Biochemist: This site on the acylhydrolase from Eubacteriales mixes greasy and aromatic side chains with charged ones. How does a 63-residue minibinder cover the first kind without leaving the second short of partners?

The target sequence: MRTILCYGDSNTHGYNPKNGLRFPYHVRWTGMLADLLGPEYHVIEAGLNGRTTVLTDPLEPYVNGGLFLHMSLRMHKPEDLVIIMLGSNDLKRIFGEQTARQIAENAGKLVEKTKELTASFNKEGIPSKILLVSPIEIGEGMAQKSVWKESFGGESAVIRSRQFPEEFEKEARRQGVHYMNAAAYAQASERDSLHLDEEGHEKLAMAMYHKILEIFQEEDQEAKE

The starting binder: MAIPYTPEQRENQDQTKEEFREYKRYAEEHPGEDDDAAEELQEFLDELYEAGLDEFGDPIPQQ

Backbone model:
């Protein structure tokens, strides 16, 4: 049985842009992913609304992604794969004009911490596999009518989010970890330009499913040698 | 006046508290790691304090 930890924000938690509640388990992408993978896999959900990479919100300091990564990793050890999808909340105005490069490098700090900690979970010193996922784009409606407009500001957040794939892929290569571009498969809902709707969750679940199978097929081929 | 927490912020606080309780229970169930676990727990608590959180993950009011 392979254990997969999904460490993320509101789009991993399953925030429903229609009503502010959480999508049911079998609707949100982590639950759909577990259904698709079947009993050979154990998918652990670790999404928190508002989670950043490593930035501290003084009103909600616990959303700093660097603070609870240790707890999640230790409580669920050993992990075969850790999926990190964070960065959208780093775009918020309260953090200043974080560039896509700065955000990707900050996500890389979580990757580094994950390697160090998970390597300590076994005598061989082998870290868990890591999949760094660049988040979906902020929708163009963010600057106009989204309830999140005050938090994210205007066009700058949209533009910077579109730069995530390039910067996150560079960071994944620098870190020597797996990479996937969520924006190639799923879009923010038109309702709030930030969160996945049901269709977006399904598309992301399918993309994650195929990527995960690819990652472990690579491992199986290497082990034959 | 203090700004009231939104329903979402309250849910985040509750989730954080639950995760903290789970971690403490995990540490108790793995006593063979006491010295390393105690040091790691203290480092974690220090990081929470530096981030303005108490030992249960609640925000610490500023003076």
């Amino acid at each position: 049985m392979r254990t997969i930890l999904c460490y993320g924000d509101s789009n991993t938690h399953g925030y429903n842009p229609k009503n502010g509640l959480r999508f049911p388990y079998h609707v949100r992408w982590t639950g759909m992913l577990a259904d698709l993978l079947g009993p050979e896999y154990h998918v652990i959900e670790a999404g928190l609304n508002g989670r950043t990479t490593v930035l501290t919100d003084p009103l909600e300091p616990y959303v700093n992604g660097g603070l609870f990564l240790h707890m999640s990793l230790r409580m669920h050890k050993p992990e075969d794969l850790v999926i990190i999808m964070l960065g959208s909340n780093d775009l918020k105005r309260i953090f200043g004009e974080q560039t896509a490069r700065q955000i990707a490098e900050n996500a890389g700090k979580l990757v580094e911490k994950t390697k160090e900690l998970t390597a300590s979970f076994n005598k061989e010193g082998i870290p868990s596999k890591i999949l760094l996922v660049s988040p979906i784009e902020i929708g163009e409606g963010m600057a106009q009518k989204s309830v999140w407009k005050e938090s994210f500001g205007g066009e700058s957040a949209v533009i910077r989010s579109r730069q995530f794939p390039e910067e996150f892929e560079k960071e994944a290569r620098r870190q020597g970890v797996h990479y996937m571009n969520a924006a190639a498969y799923a879009q923010a809902s038109e309702r709030d330009s930030l969160h996945l709707d049901e269709e977006g969750h399904e598309k992301l679940a399918m993309a994650m499913y195929h990527k995960i199978l690819e990652i472990f097929q690579e491992e199986d081929q290497e082990a034959k040698e | 006046m203090a700004i009231p927490y939104t329903p979402e912020q309250r849910e985040n606080q509750d989730q954080t508290k639950e995760e903290f309780r789970e971690y403490k229970r995990y540490a108790e169930e793995h006593p063979g790691e006491d010295d390393d676990a105690a040091e790691e727990l203290q480092e974690f608590l220090d990081e929470l304090y530096e981030a303005g959180l108490d030992e249960f993950g609640d925000p610490i009011p500023q003076q």

Structural biologist: Its two helices offer both polar and nonpolar side chains. Every structure and outcome here is computed, with no measured affinity behind it.

Biochemist: Would the binder bind better or worse after T16→F?

Structural biologist: Better, by prediction, so this mutant becomes the running best. In the first helix, T16 rests against target Y62 and F68, while the new ring keeps only Y62. Binder N12 also trades its backbone hydrogen bond to target N49 for bonds to the N49 and E60 side chains. An aromatic ring plausibly suits this nonpolar patch, though its contacts alone don't explain the gain.

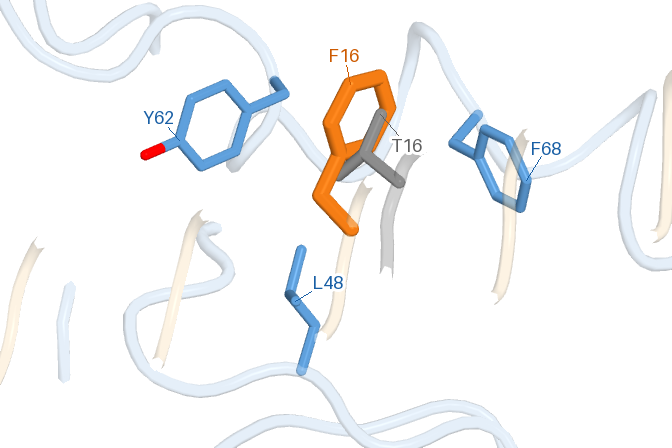
T16→F near target L48, Y62 and F68, with the old side chain gray, the new one orange and target residues blue. These views use one predicted model apiece and draw its polar contacts as dashes; only those that persist from model to model count as bonds in the text.

Biochemist: Does E19→R weaken or strengthen the association?

Structural biologist: It is predicted to weaken it greatly, and the binder can no longer be placed reliably. E19, in the first helix, forms a salt bridge with target R51 and touches F68. Reversing the charge presumably turns attraction into repulsion.

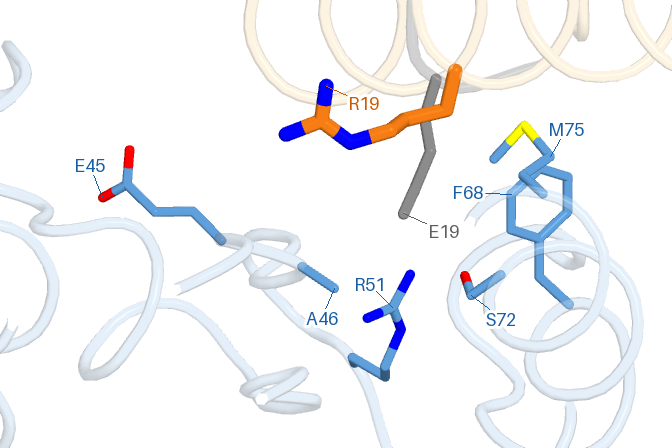
E19→R with target R51, F68 and neighbouring residues.

Biochemist: Is Y26→M + E47→R tolerated without loss of affinity?

Structural biologist: No, predicted affinity drops. In the first helix, Y26 hydrogen-bonds to the backbone of target R74 and lies against R74 and M75; methionine keeps only M75. In the second, E47 touches target L67, whereas arginine bonds to its backbone but brings positive charge near target K113. Binder E19 loses its salt bridge too. Either substitution could be responsible.

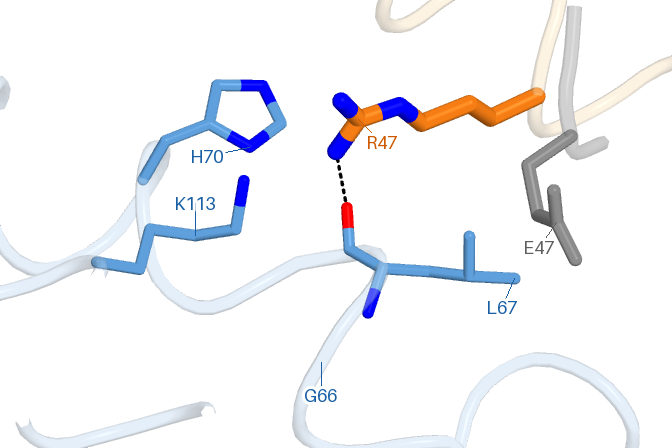
E47→R near target L67, H70 and K113, with the old binder laid onto the new pose.

Biochemist: Would binding be better or worse after E8→M + Y23→N?

Structural biologist: Far worse in the prediction, with no trustworthy arrangement of the complex. Both sit in the first helix, E8 against target W148 and Y23 over M71 and M75. Small, polar asparagine seems a poor replacement for a ring covering methionines, but I can't separate that from the change at 8.

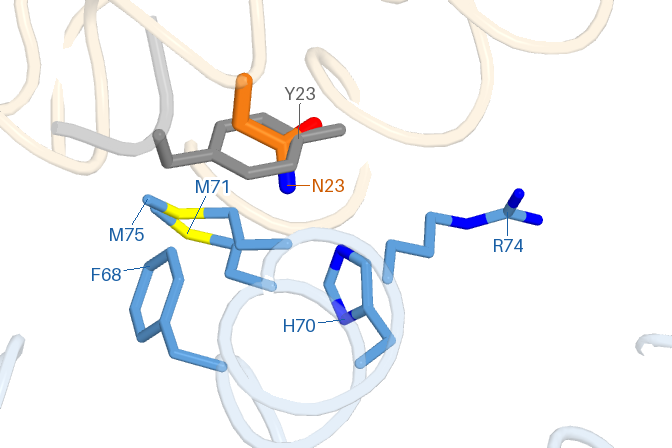
Y23→N with target M71, R74, M75 and their neighbours.

Biochemist: Does L41→I + E47→F weaken or strengthen the association?

Structural biologist: Neither, as modelled, so the running best stays. In the second helix, L41 only grazes target H70 and M71, and isoleucine makes no lasting contact. Phenylalanine at 47 keeps target L67 and adds T56 and P61, yet the extra contact brings the pair no net benefit.

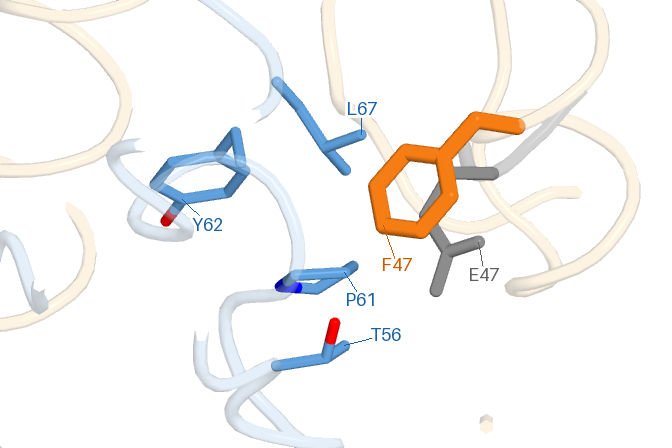
E47→F beside target T56, P61, Y62 and L67.

Biochemist: Is Y26→V + E43→V tolerated?

Structural biologist: No, the expected loss of affinity is large, and the binder's placement becomes uncertain. Valine cannot supply the hydrogen bond from Y26 to target R74, and it also replaces E43, which leans on target L67 from the second helix. Valine is a poor helix former, so either position might suffer.

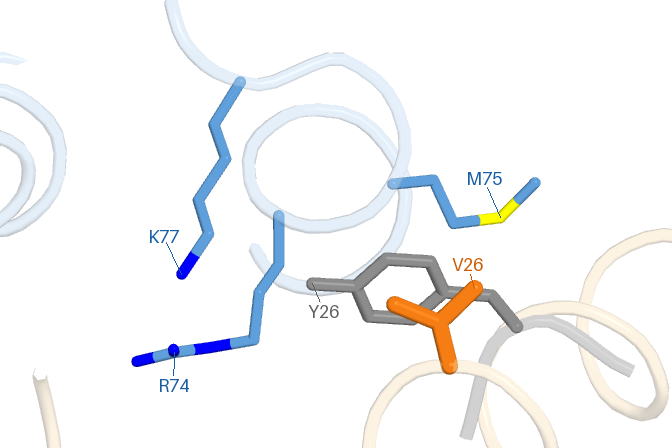
Y26→V near target R74, M75 and K77.

Biochemist: Would the binder do better or worse with Y26→M alone?

Structural biologist: Worse, the prediction says. Methionine again holds target M75 but loses R74. The binder shifts, breaking the E19 salt bridge and the hydrogen bond from binder Q15 to target H13. This isolates position 26, and suggests that tyrosine's ring and hydroxyl help set the whole helix in place.

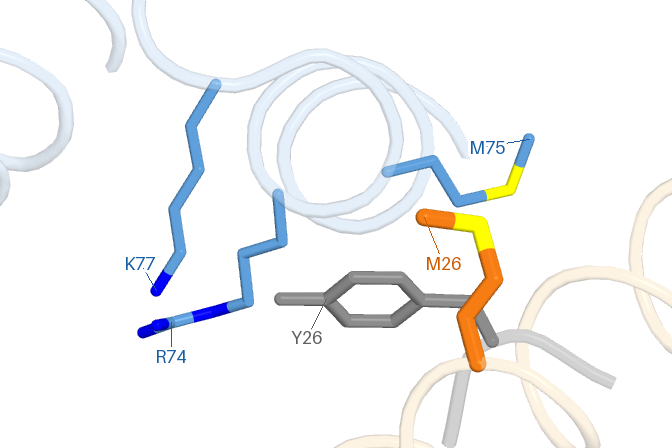
Y26→M beside target R74, M75 and K77.

Biochemist: Does Y23→H + E43→D weaken or strengthen the association?

Structural biologist: It weakens it sharply in the model, leaving no dependable picture of the complex. Histidine is smaller and more polar than the tyrosine covering target M71 and M75, and aspartate has less reach toward target L67 than glutamate. This mutant alone can't apportion the damage.

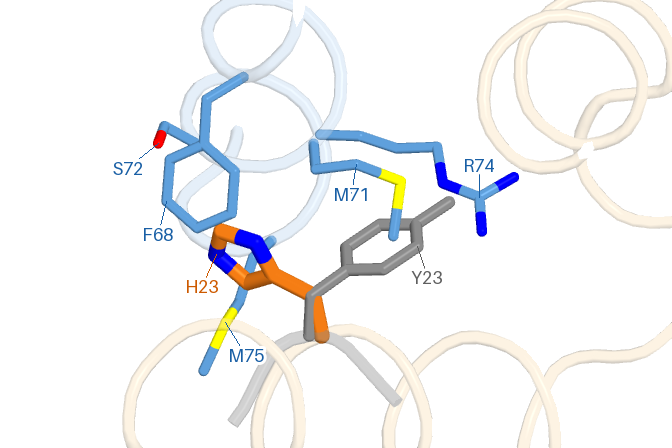
Y23→H among target F68, M71, R74 and M75.

Biochemist: Is A37→G + E43→D tolerated?

Structural biologist: Yes, with predicted affinity about unchanged, and the running best stands. A37, in the loop between the helices, contacts target R74, whereas glycine merely brushes H70 and R74. Aspartate at 43 lets go of target L67. Since E43→D is tolerated here, Y23→H looks the likelier culprit in the previous mutant.

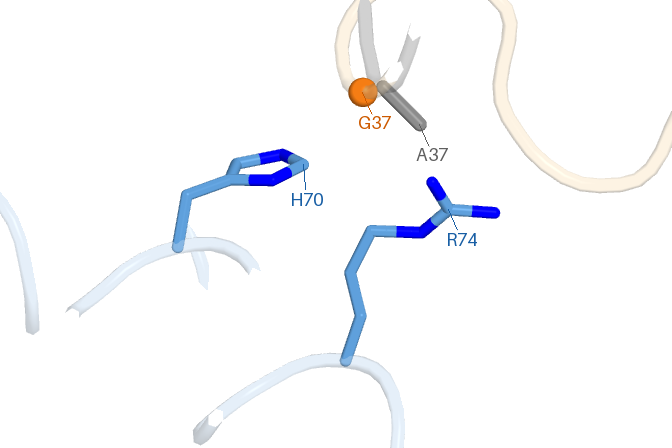
A37→G near target H70 and R74.

Biochemist: Would binding be better or worse after N12→T + A37→L?

Structural biologist: Far better, as computed, and this becomes the running best. In the first helix, threonine gives up asparagine's hydrogen bonds to target N49 and E60 and nestles against target L48 and N49. Leucine reaches beyond alanine's R74 contact to target H70 and L117. Binder Y5 also gains hydrogen bonds, and binder F20 meets target F68. Greater nonpolar burial may be the reason, but the credit belongs to the pair.

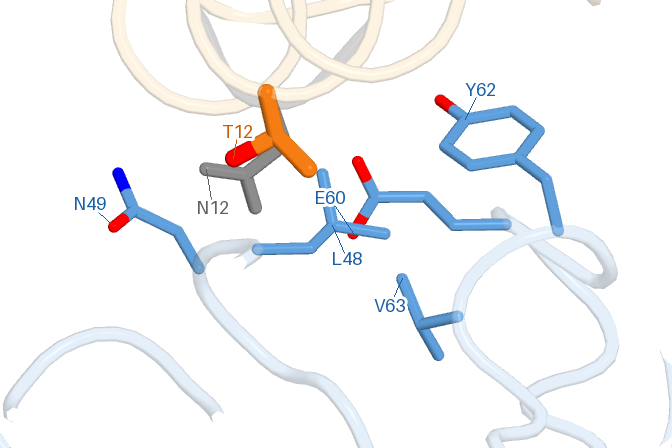
N12→T with target L48, N49, E60 and Y62.

Biochemist: Does Q9→H weaken or strengthen the association?

Structural biologist: It is expected to weaken it greatly. Both side chains lie against target E60 from the first helix. Elsewhere, binder Y5 loses its hydrogen bond to target Y62, and binder L48 leaves target P61. The stiffer ring may disturb its surroundings, but these changes hardly account for so large a loss.

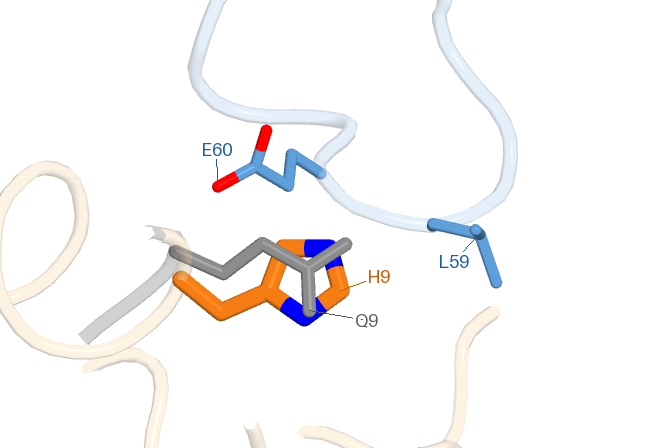
Q9→H beside target L59 and E60.

Biochemist: Is Y5→D tolerated without loss of affinity?

Structural biologist: No, modelled affinity falls. From the N-terminal loop, Y5 rests on target E60 and hydrogen-bonds to Y62 and the L59 backbone. Aspartate keeps none of this, probably because it is too short, and its charge is ill suited to E60.

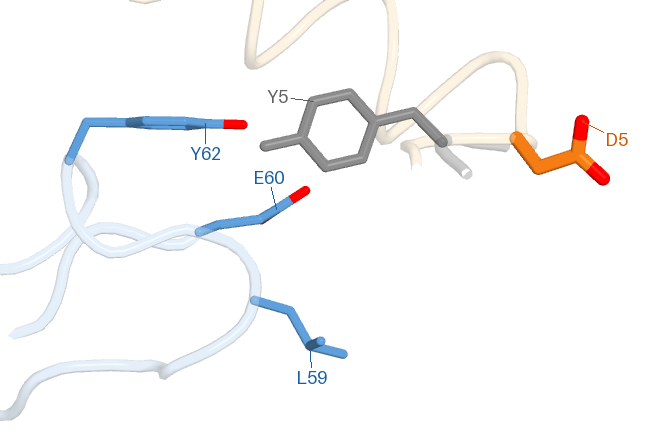
Y5→D near target L59, E60 and Y62.

Biochemist: Would binding be better or worse after Y5→F + Q15→N?

Structural biologist: Much worse, according to the prediction. Phenylalanine lacks the hydroxyl and finds no stable contact, hinting that a ring alone is insufficient at 5. In the first helix, asparagine keeps glutamine's hydrogen bond to target H13 and touches target L48, but loses the bond to the N49 backbone. Binder F16 and F20 both leave target F68. Both substitutions may contribute.

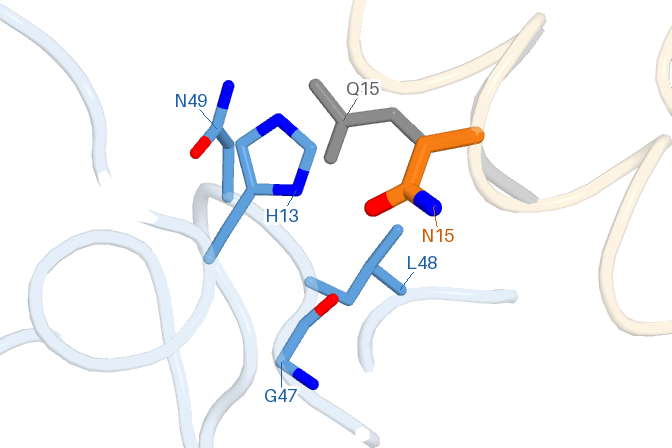
Q15→N with target H13, G47, L48 and N49.

Biochemist: Does L48→K in the binder weaken or strengthen the association?

Structural biologist: The predicted weakening is large. This second-helix leucine sits against target P61 and Y62, while lysine scarcely reaches P61. The binder shifts, and its Y5 loses both hydrogen bonding to the L59 backbone and its link to Y62 on the target. A charge is probably unwelcome against those rings.

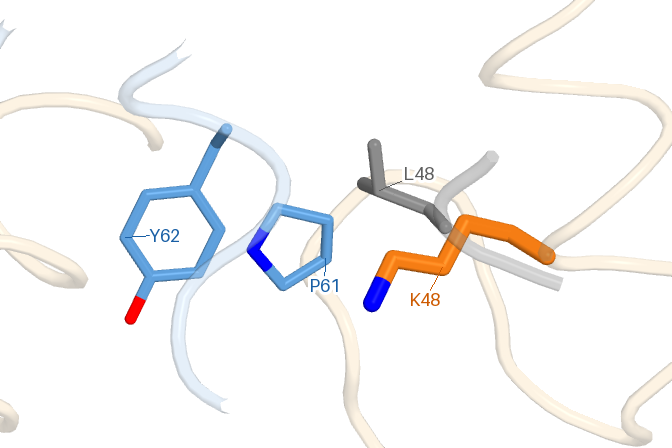
Binder L48→K beside target P61 and Y62.

Biochemist: Is E22→R + D36→S tolerated?

Structural biologist: No, computed affinity falls steeply. E22, in the first helix, lies against target M75, which arginine hardly contacts. Serine in the connecting loop forfeits the salt bridge from D36 to target R74. Removing two acids near that arginine plausibly hurts, though neither substitution is isolated.

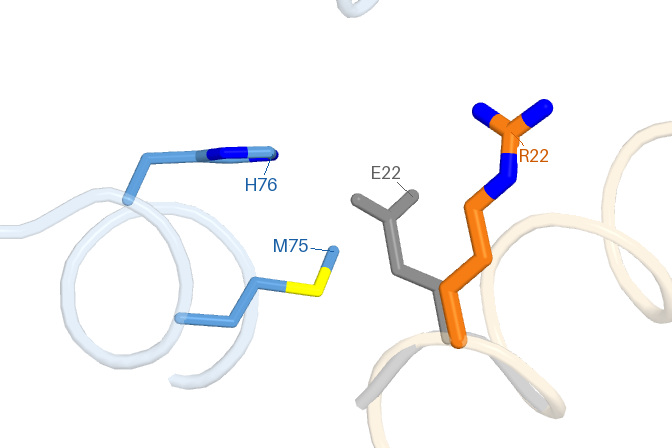
E22→R near target M75 and H76.

Biochemist: Would binding be better or worse after E11→R + L48→M in the binder?

Structural biologist: Better, by prediction, making this the running best. E11, in the first helix, has no regular partner, whereas arginine hydrogen-bonds to the backbone of target G20 and lies along L21. Methionine, uncharged like leucine, preserves the contacts with target P61 and Y62. Binder E8 also gains a hydrogen bond to target Y15. Arginine's reach is a tempting explanation, but the two changes come together.

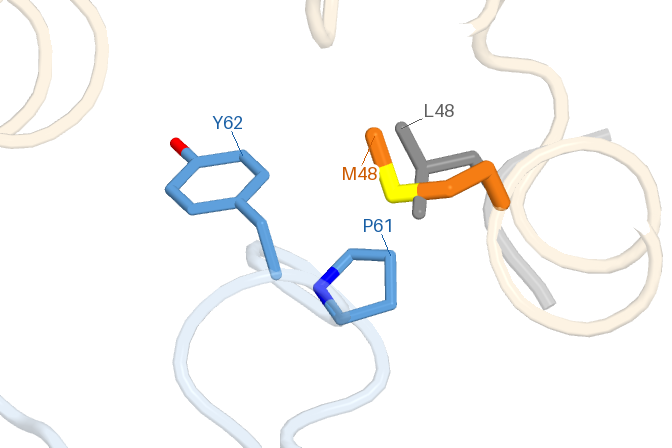
Binder L48→M beside target P61 and Y62.

Biochemist: Which design is best overall?

Structural biologist: That one, carrying E11→R + N12→T + T16→F + A37→L + L48→M. It is predicted to bind far better than the start, with a confidently modelled interface.

Its sequence: MAIPYTPEQRRTQDQFKEEFREYKRYAEEHPGEDDDLAEELQEFLDEMYEAGLDEFGDPIPQQ

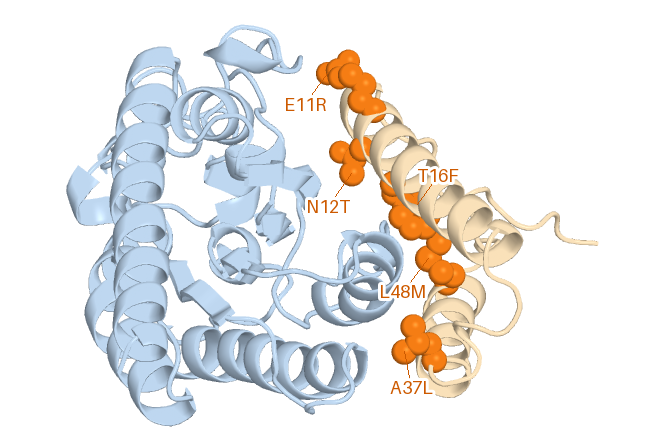
The whole final complex, with the target pale blue, the binder pale orange and side chains that differ from the start as orange spheres.

Biochemist: So what does this target want from a binder?

Structural biologist: The predictions favor nonpolar cover over its central patch: aromatic binder residues at 16, 20 and 23 across target Y62, F68, M71 and M75, and leucine or methionine at 48 against P61 and Y62. Threonine at 12 with leucine at 37 is favored as a pair, as is arginine at 11 with methionine at 48.

Around that core, they favor binder tyrosines at 5 and 26 that bond to the target backbone, glutamine at 9, and glutamate at 19 facing target R51. Binder Q15, E22 and D36 seem worth keeping, though that evidence comes from paired substitutions. Positions 41, 43 and 47 appear more forgiving. Avoid positive charge at 19 or 48, histidine at 9, and probably small polar residues at 23, and don't assume that extra contacts alone will raise predicted affinity.